Designing a nanobody against a YCII-related domain-containing protein

The target is a YCII-related domain-containing protein from Nakamurella, possibly a single domain of it: MPVFAVLYDYAKESDAGRDQHRPAHREFLGSLTGPVTALATGPWGDEPAGALIIVEGPSAGEVAAKLDDDPFQVQQLISARRIREWTQVKGPWA

The starting nanobody, numbered sequentially along its chain, is: QVQLQESGGGLVQAGGSLRLSCKASGIIVSDYSMTWYRQAPGKERELVALIMRSGLIFTVDSVKGRFTISRDNVQNTVYLEMNNLKPEDTAVYYCNAVRTADRSKYWGQGTQVTVSS

Predicted starting complex, target first:
């Protein structure tokens, strides 16, 4: 099944909103257990603020449709979202 | 015309219970992420509980075990059942509906909950 890298850019001045909604966001990501499955999630360690999510799913479109329900997306805390199919050469999901 | 109408608020003694309703018209609640927020005077609006389109529920720790969000698709209504109420639960409670696909966002006018000691 294809794997996708999802890159979030967080909206300017979204820190407080993301703090409030982070538990719901994490619950949502944990609920992704198929056919769209969250394999890894984490924020960037540097600026600009954002996150990487590694997702398995049938297609980019189905991944996008599922991620539309992310509390961070719903609350407009994400200014940009990019979804790119990714081929793991080395790693825990190969 | 979209309208979210909260009801069920009022004055209640500590330890008591209330059930808030958010009746929707002009939208179908199951197409939306439905959220209860609350705002006490002089404080920022805070998340209380939400129900996603999928039916997945989240409730903040401060009210977990005491408050329950639910959705009735036949009545087109979202509920917040509040048990073991405490004075710190005193606030105006707002219903919110958001859909990412078209970026629509709706708010109700709020219902006052007052918990006396």
């Amino acid at each position: 099944m294809p794997v996708f890298a999802v890159l979030y850019d967080y909206a300017k001045e979204s820190d407080a909103g993301r703090d409030q909604h982070r538990p719901a966001h994490r619950e949502f990501l944990g609920s992704l257990t198929g056919p769209v499955t969250a394999l890894a999630t984490g924020p960037w360690g540097d600026e600009p603020a954002g996150a990487l999510i590694i997702v398995e799913g049938p297609s980019a479109g189905e991944v996008a449709a599922k991620l539309d329900d992310d509390p961070f997306q719903v609350q407009q805390l994400i200014s940009a979202r990019r979804i790119r199919e990714w081929t793991q050469v080395k790693g825990p999901w190969a | 015309q979209v309208q979210l109408q909260e009801s069920g608020g009022g004055l209640v003694q500590a330890g008591g219970s209330l059930r808030l309703s958010c009746k929707a018209s002009g939208i179908i609640v199951s197409d939306y992420s439905m959220t209860w927020y609350r705002q006490a005077p002089g404080k920022e609006r805070e998340l209380v509980a939400l129900i996603m389109r999928s039916g997945l529920i989240f409730t903040v720790d401060s009210v977990k075990g005491r408050f329950t969000i639910s959705r009735d698709n036949v009545q087109n209504t979202v509920y917040l059942e509040m048990n073991n109420l405490k004075p710190e639960d005193t606030a105006v409670y707002y219903c919110n509906a958001v859909r990412t696909a078209d970026r629509s966002k709706y708010w109700g006018q709020g219902t006052q909950v007052t918990v006396s000691s």

Every structure and binding effect described here comes from computation, not from experiment.

M52W/R53N yields a binder predicted to grip the target far less firmly than the baseline, our best design so far. In the binder's CDR2, M52 lies against target F28 and P71, and R53 forms a salt bridge with target D69. The mutant has no reliable placement; tryptophan's bulk, the lost charge or both could be responsible.

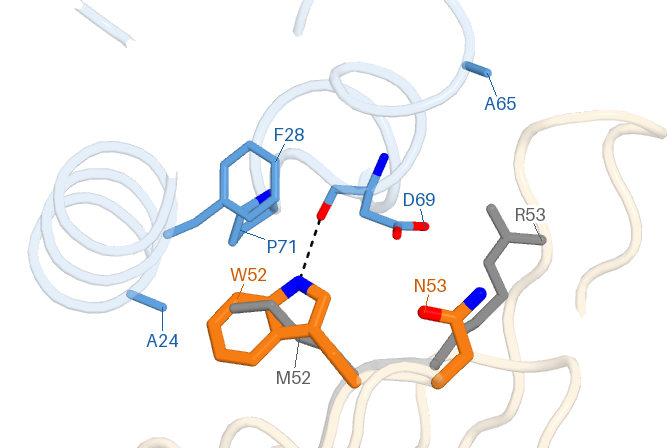
M52W/R53N near target F28, D69 and P71, with old side chains gray, new ones orange and target residues blue. Only one of the repeated predictions is pictured each time, with dashes for its possible hydrogen bonds; the discussion ignores those that don't recur across predictions.

Owing to S33L, the modelled complex strengthens. In CDR1, serine touches only target V74, whereas leucine also reaches P71, probably covering this nonpolar patch better. Elsewhere, binder R103 gains a hydrogen bond to target Q76, while binder Y37 and L47 lose theirs to target Q75 and Q20. This mutant becomes the baseline.

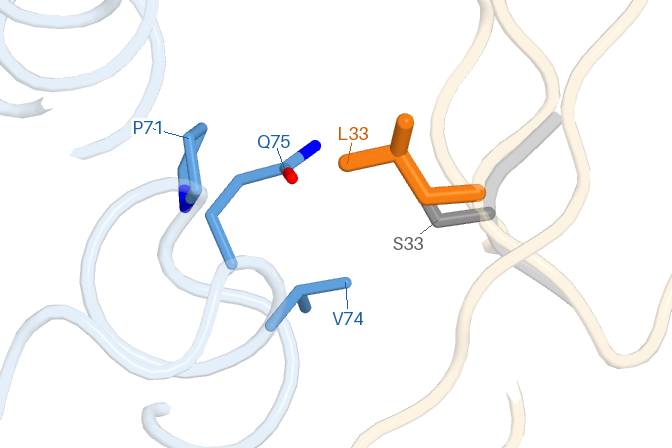
S33L with target P71, V74 and Q75.

The likely effect of L56R/T100S is that binding gets much weaker. Binder L56 in CDR2 rests against target E27 and S31, while T100 in CDR3 hydrogen-bonds to the backbone of target D68 and touches Q73. Serine keeps the hydroxyl but lacks threonine's methyl, and arginine replaces a nonpolar group with a charge. No convincing complex emerges, and we cannot tell which swap matters more.

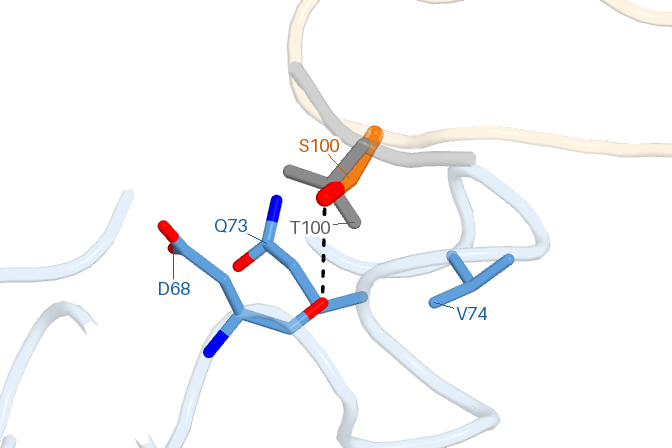
T100S with target D68, Q73 and V74.

With R53P/I57V, the predicted complex seems far more loosely bound. Proline still touches target D69 but cannot form the salt bridge, and it may constrain CDR2. Binder position 57 makes no lasting contact before or after. The lost charge pair is a plausible cause, though the swaps are not separated.

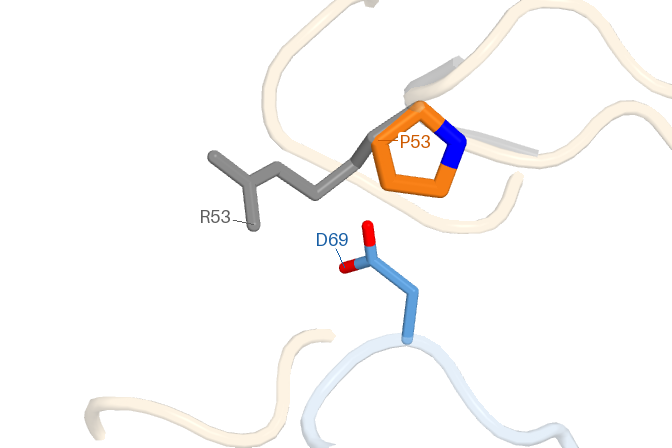
R53P beside target D69.

L56Y/R99F yields a binder expected to hold the target much less firmly than the baseline. Large rings replace binder L56, beside target E27 and S31, and R99, which only grazes target V74. The mutant has no dependable pose, so its contacts cannot explain the loss.

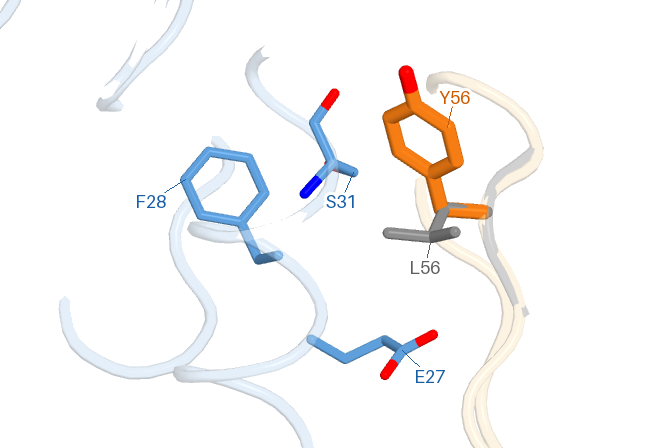
L56Y laid onto the earlier design's pose, with target E27, F28 and S31.

Owing to L33V, the computed complex weakens. Valine keeps target V74 and touches D69 but gives up P71, and binder R103 loses its hold on target Q76. The hydrogen bonds from binder Y37 and L47 return without making up the difference. Since leucine outperforms both serine and valine, its longer nonpolar reach probably matters here.

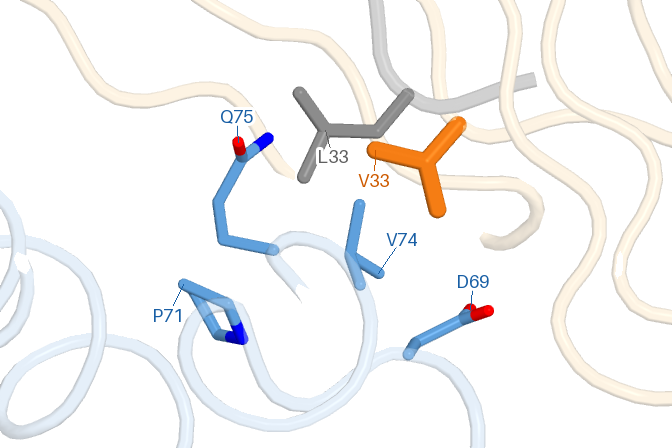
L33V with target D69, P71, V74 and Q75.

The likely effect of F58N/K105N is that binding gets stronger. In CDR2, N58 keeps phenylalanine's contacts with target P23 and A24 and adds a hydrogen bond to E27, while binder L50 and M52 settle against target A24. Position 105 in CDR3 has no stable target contact either way. The new bond may help, but neither swap is tested alone. Both enter the baseline.

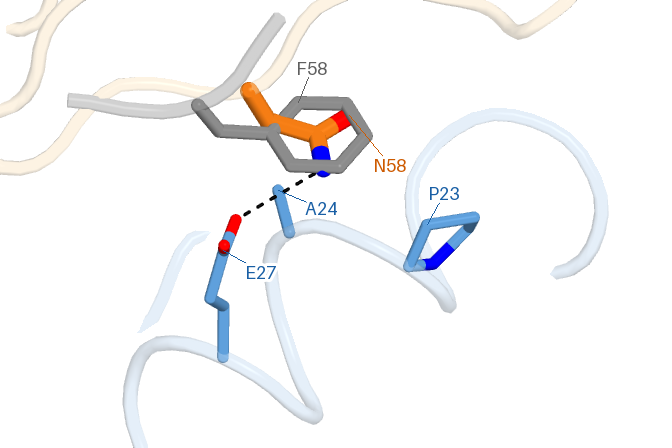
F58N with target P23, A24 and E27.

With N58F/N105L, the modelled complex seems more loosely bound. The hydrogen bond to target E27 disappears, as do the contacts of binder L50 and M52 with target A24. This largely reverses the previous changes, although leucine at 105, still without a lasting contact, may contribute.

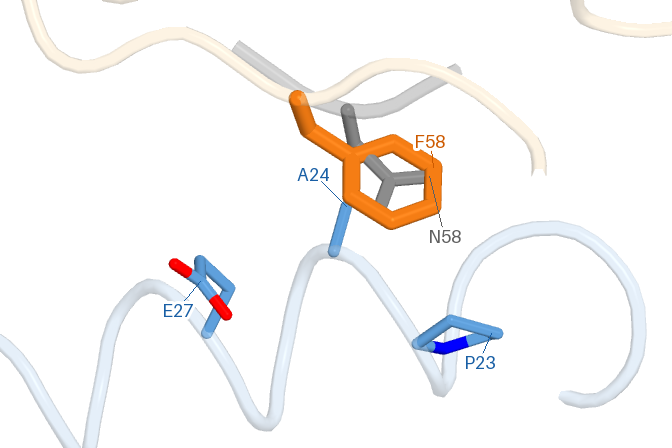
N58F with target P23, A24 and E27.

I57F yields a binder predicted to grip the target less firmly than the baseline. Both side chains at this CDR2 position merely brush target E27, yet binder L33 loses target P71. The effect may be indirect, with the larger ring shifting how the loops sit.

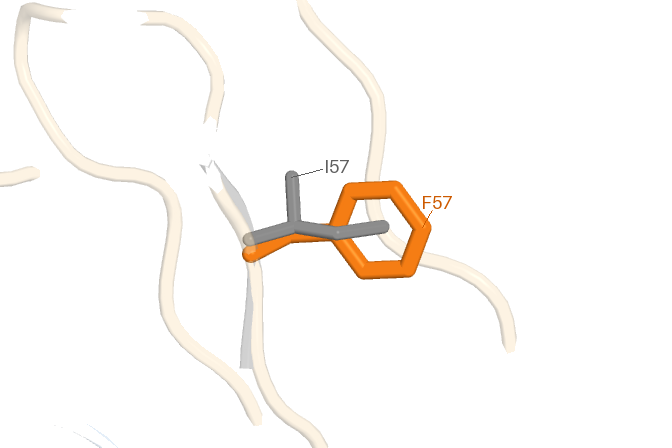
I57F, with no target residue close enough to draw.

After R103K, the modelled complex stays about as stable as before. Arginine in CDR3 hydrogen-bonds to target Q76 and leans against it, whereas lysine hardly reaches it. That side-chain bond therefore looks dispensable, at least with the positive charge preserved. The baseline keeps R103.

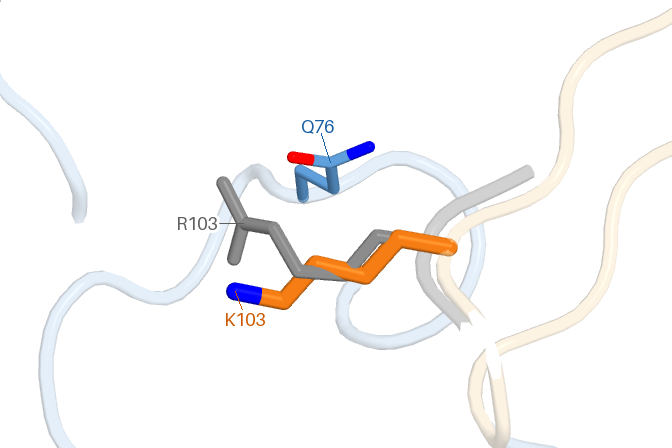
R103K beside target Q76.

The likely effect of L56R/V98Q is that binding gets far weaker. In the baseline, binder L56 lightly touches target E27, F28 and S31, and V98 in CDR3 rests on target V74. Both nonpolar side chains become polar, and no credible pose results. L56R has now appeared in two poor mutants, though never alone.

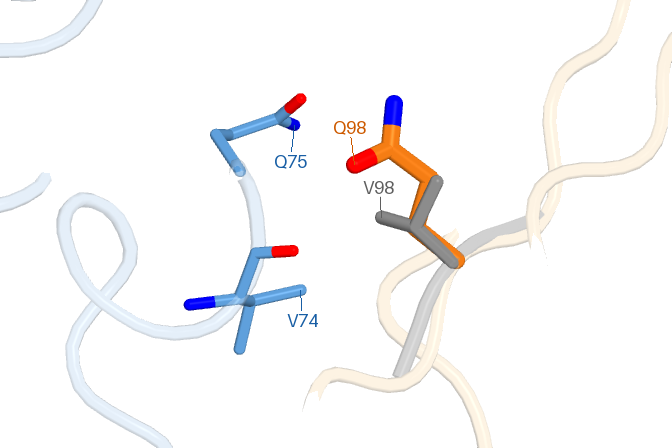
V98Q laid onto the earlier design's pose, with target V74 and Q75.

With L56A, the predicted complex seems much more loosely bound. Alanine loses leucine's light contacts with target E27, F28 and S31. Binder M52 picks up target E27, but binder Y37 loses its hydrogen bond to target H21. This single swap suggests that leucine matters more than its contacts imply, perhaps by supporting CDR2 against the target helix.

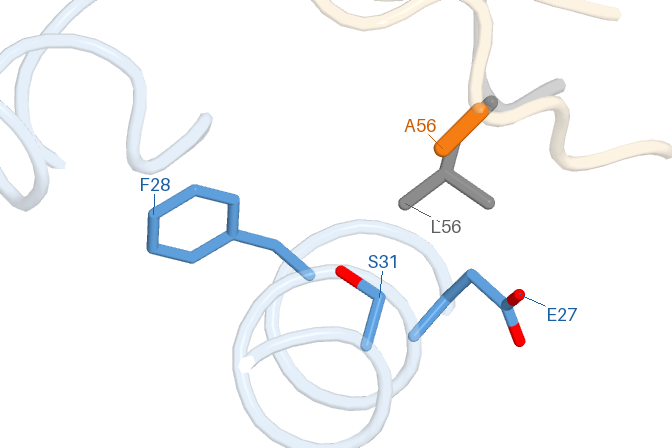
L56A with target E27, F28 and S31.

V98F yields a binder expected to grip the target far less firmly than the baseline. Valine sits against target V74, but with phenylalanine the binder has no trustworthy placement. A broad, rigid ring may fit poorly here, even beside a nonpolar neighbour.

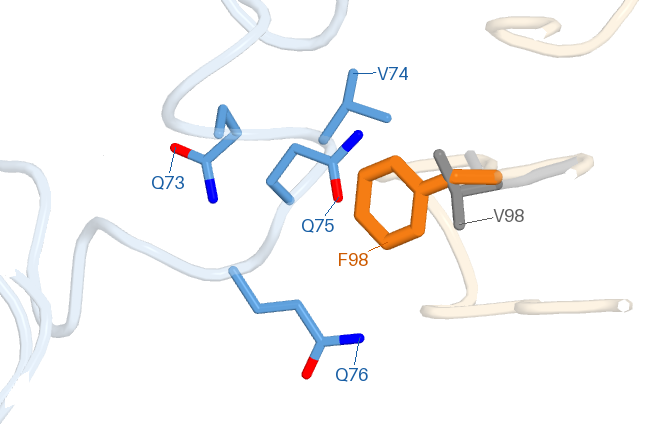
V98F laid onto the earlier design's pose, with target Q73, V74, Q75 and Q76.

Owing to I57Y, the computed complex weakens sharply. Tyrosine, like isoleucine, only skims target E27, so the contacts do not explain the drop. Together with I57F, it suggests that aromatic rings at this position disturb the binder itself.

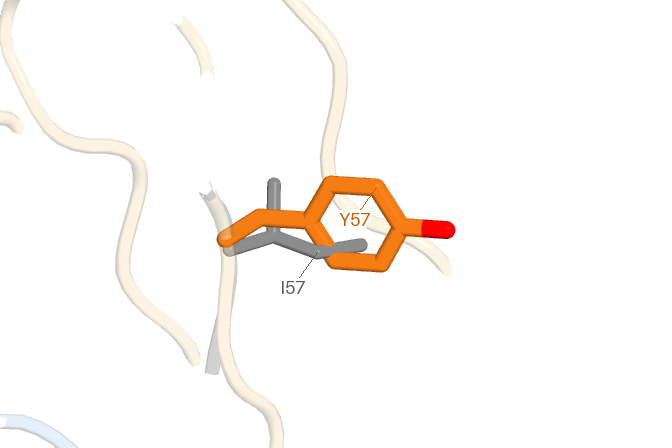
I57Y, with no target residue near enough to show.

The likely effect of L50F/R53F is that binding gets much weaker. In CDR2, a ring replaces L50 against target A24, and another removes the charge that pairs R53 with target D69. The mutant cannot be placed with confidence, and crowding or the lost salt bridge could each be responsible.

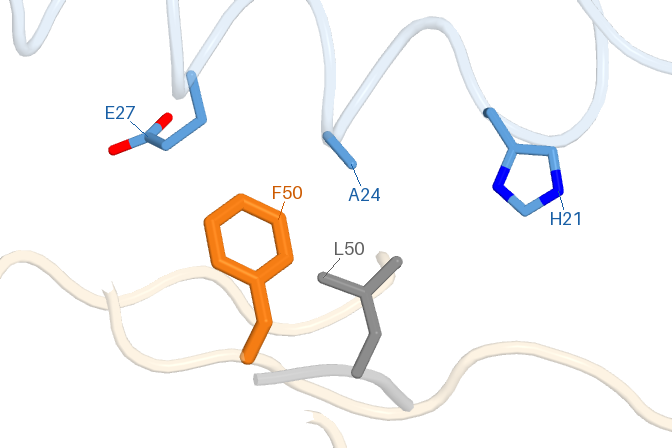
L50F with target H21, A24 and E27.

With M52T/T100A, the modelled complex seems far more loosely bound. Binder M52 spans target A24, F28 and P71, a reach threonine probably cannot match. Alanine at 100 has no hydroxyl to offer the backbone of target D68. No reliable pose remains, and either swap could account for that.

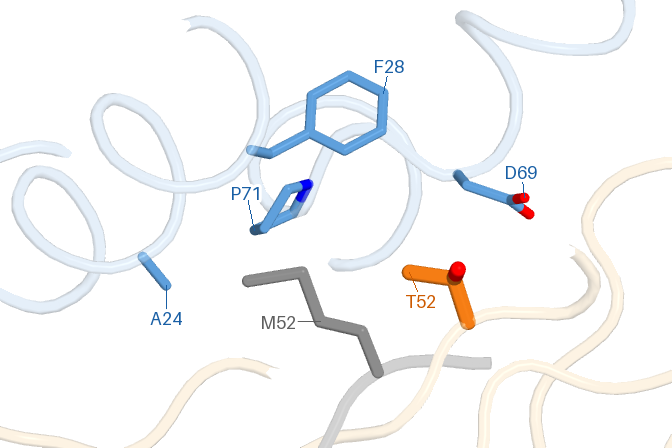
M52T with target A24, F28, D69 and P71.

N58F/V98G yields a binder predicted to grip the target more firmly than the baseline. F58 keeps target P23 and A24 but loses the bond to E27, and G98 scarcely meets target V74. The gains lie in the framework: binder Y37 presses against target H21, and R45 and L47 make backbone hydrogen bonds with target Q20. Because N58F fared worse alongside N105L, glycine may be what lets the binder reseat, but no mutant isolates it. Both swaps are carried forward.

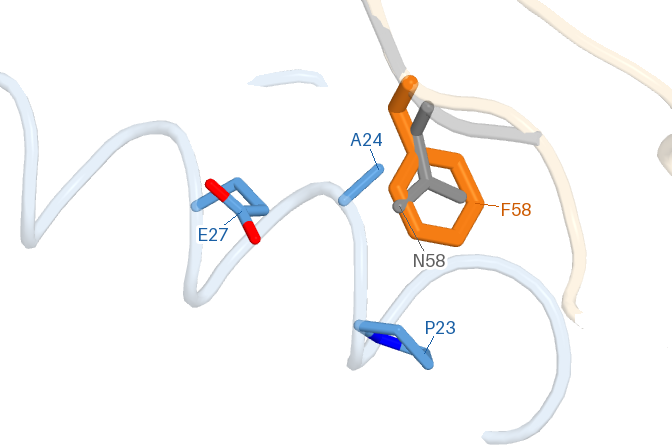
N58F with target P23, A24 and E27.

After F58S/G98R, the computed complex stays about as stable as before. Serine keeps target A24 but loses P23, while arginine lies along target Q75 and hydrogen-bonds to it. Binder M52 regains target A24, but L33 loses target P71, and the new Y37 and R45 contacts disappear. Gains and losses may cancel, and position 98 can evidently accept a long, flexible side chain in this setting. The baseline is unchanged.

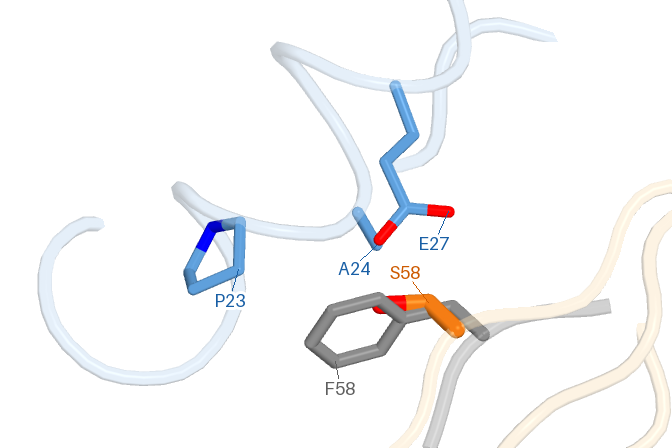
F58S with target P23, A24 and E27.

The best design overall carries S33L/V98G/K105N, with position 58 back at phenylalanine. It is predicted to bind far better than the start, with a confidently modelled interface: QVQLQESGGGLVQAGGSLRLSCKASGIIVSDYLMTWYRQAPGKERELVALIMRSGLIFTVDSVKGRFTISRDNVQNTVYLEMNNLKPEDTAVYYCNAGRTADRSNYWGQGTQVTVSS

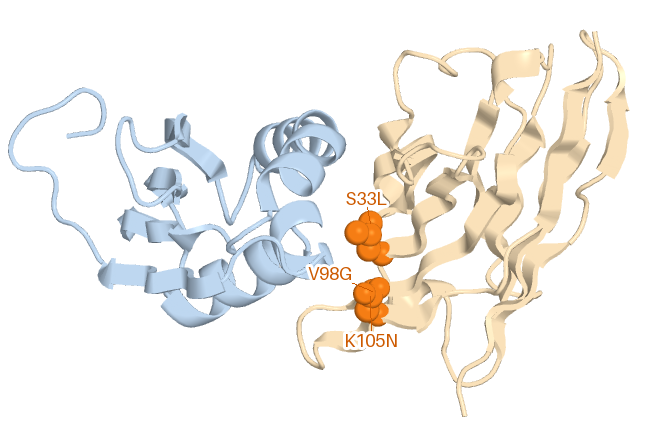
The final complex, with the target pale blue, the binder pale orange and side chains that differ from the start as orange spheres.

The predictions favor a binder that covers the target's helical patch at A24, F28, P71 and V74 with medium-sized nonpolar side chains. Leucine at binder position 33 has the clearest support, with L50 and M52 alongside it and L56 worth keeping at the edge. Around this patch, they favor retaining binder R53 opposite target D69 and T100 against the backbone of target D68, although these, like L50 and M52, change only in paired swaps. Binder Y37, R45, L47 and N96 complete the polar rim with hydrogen bonds to target H21, Q20 and Q75.

There is more freedom at binder position 103, where arginine and lysine perform alike near target Q76, and at 58, where phenylalanine, asparagine and serine each work with suitable accompanying swaps. At 98, the predictions favor glycine paired with F58, or arginine paired with S58. They argue against phenylalanine at 98, aromatic rings at 57, shortening the leucines at 33 or 56 and, more tentatively, removing the positive charge that faces target D69.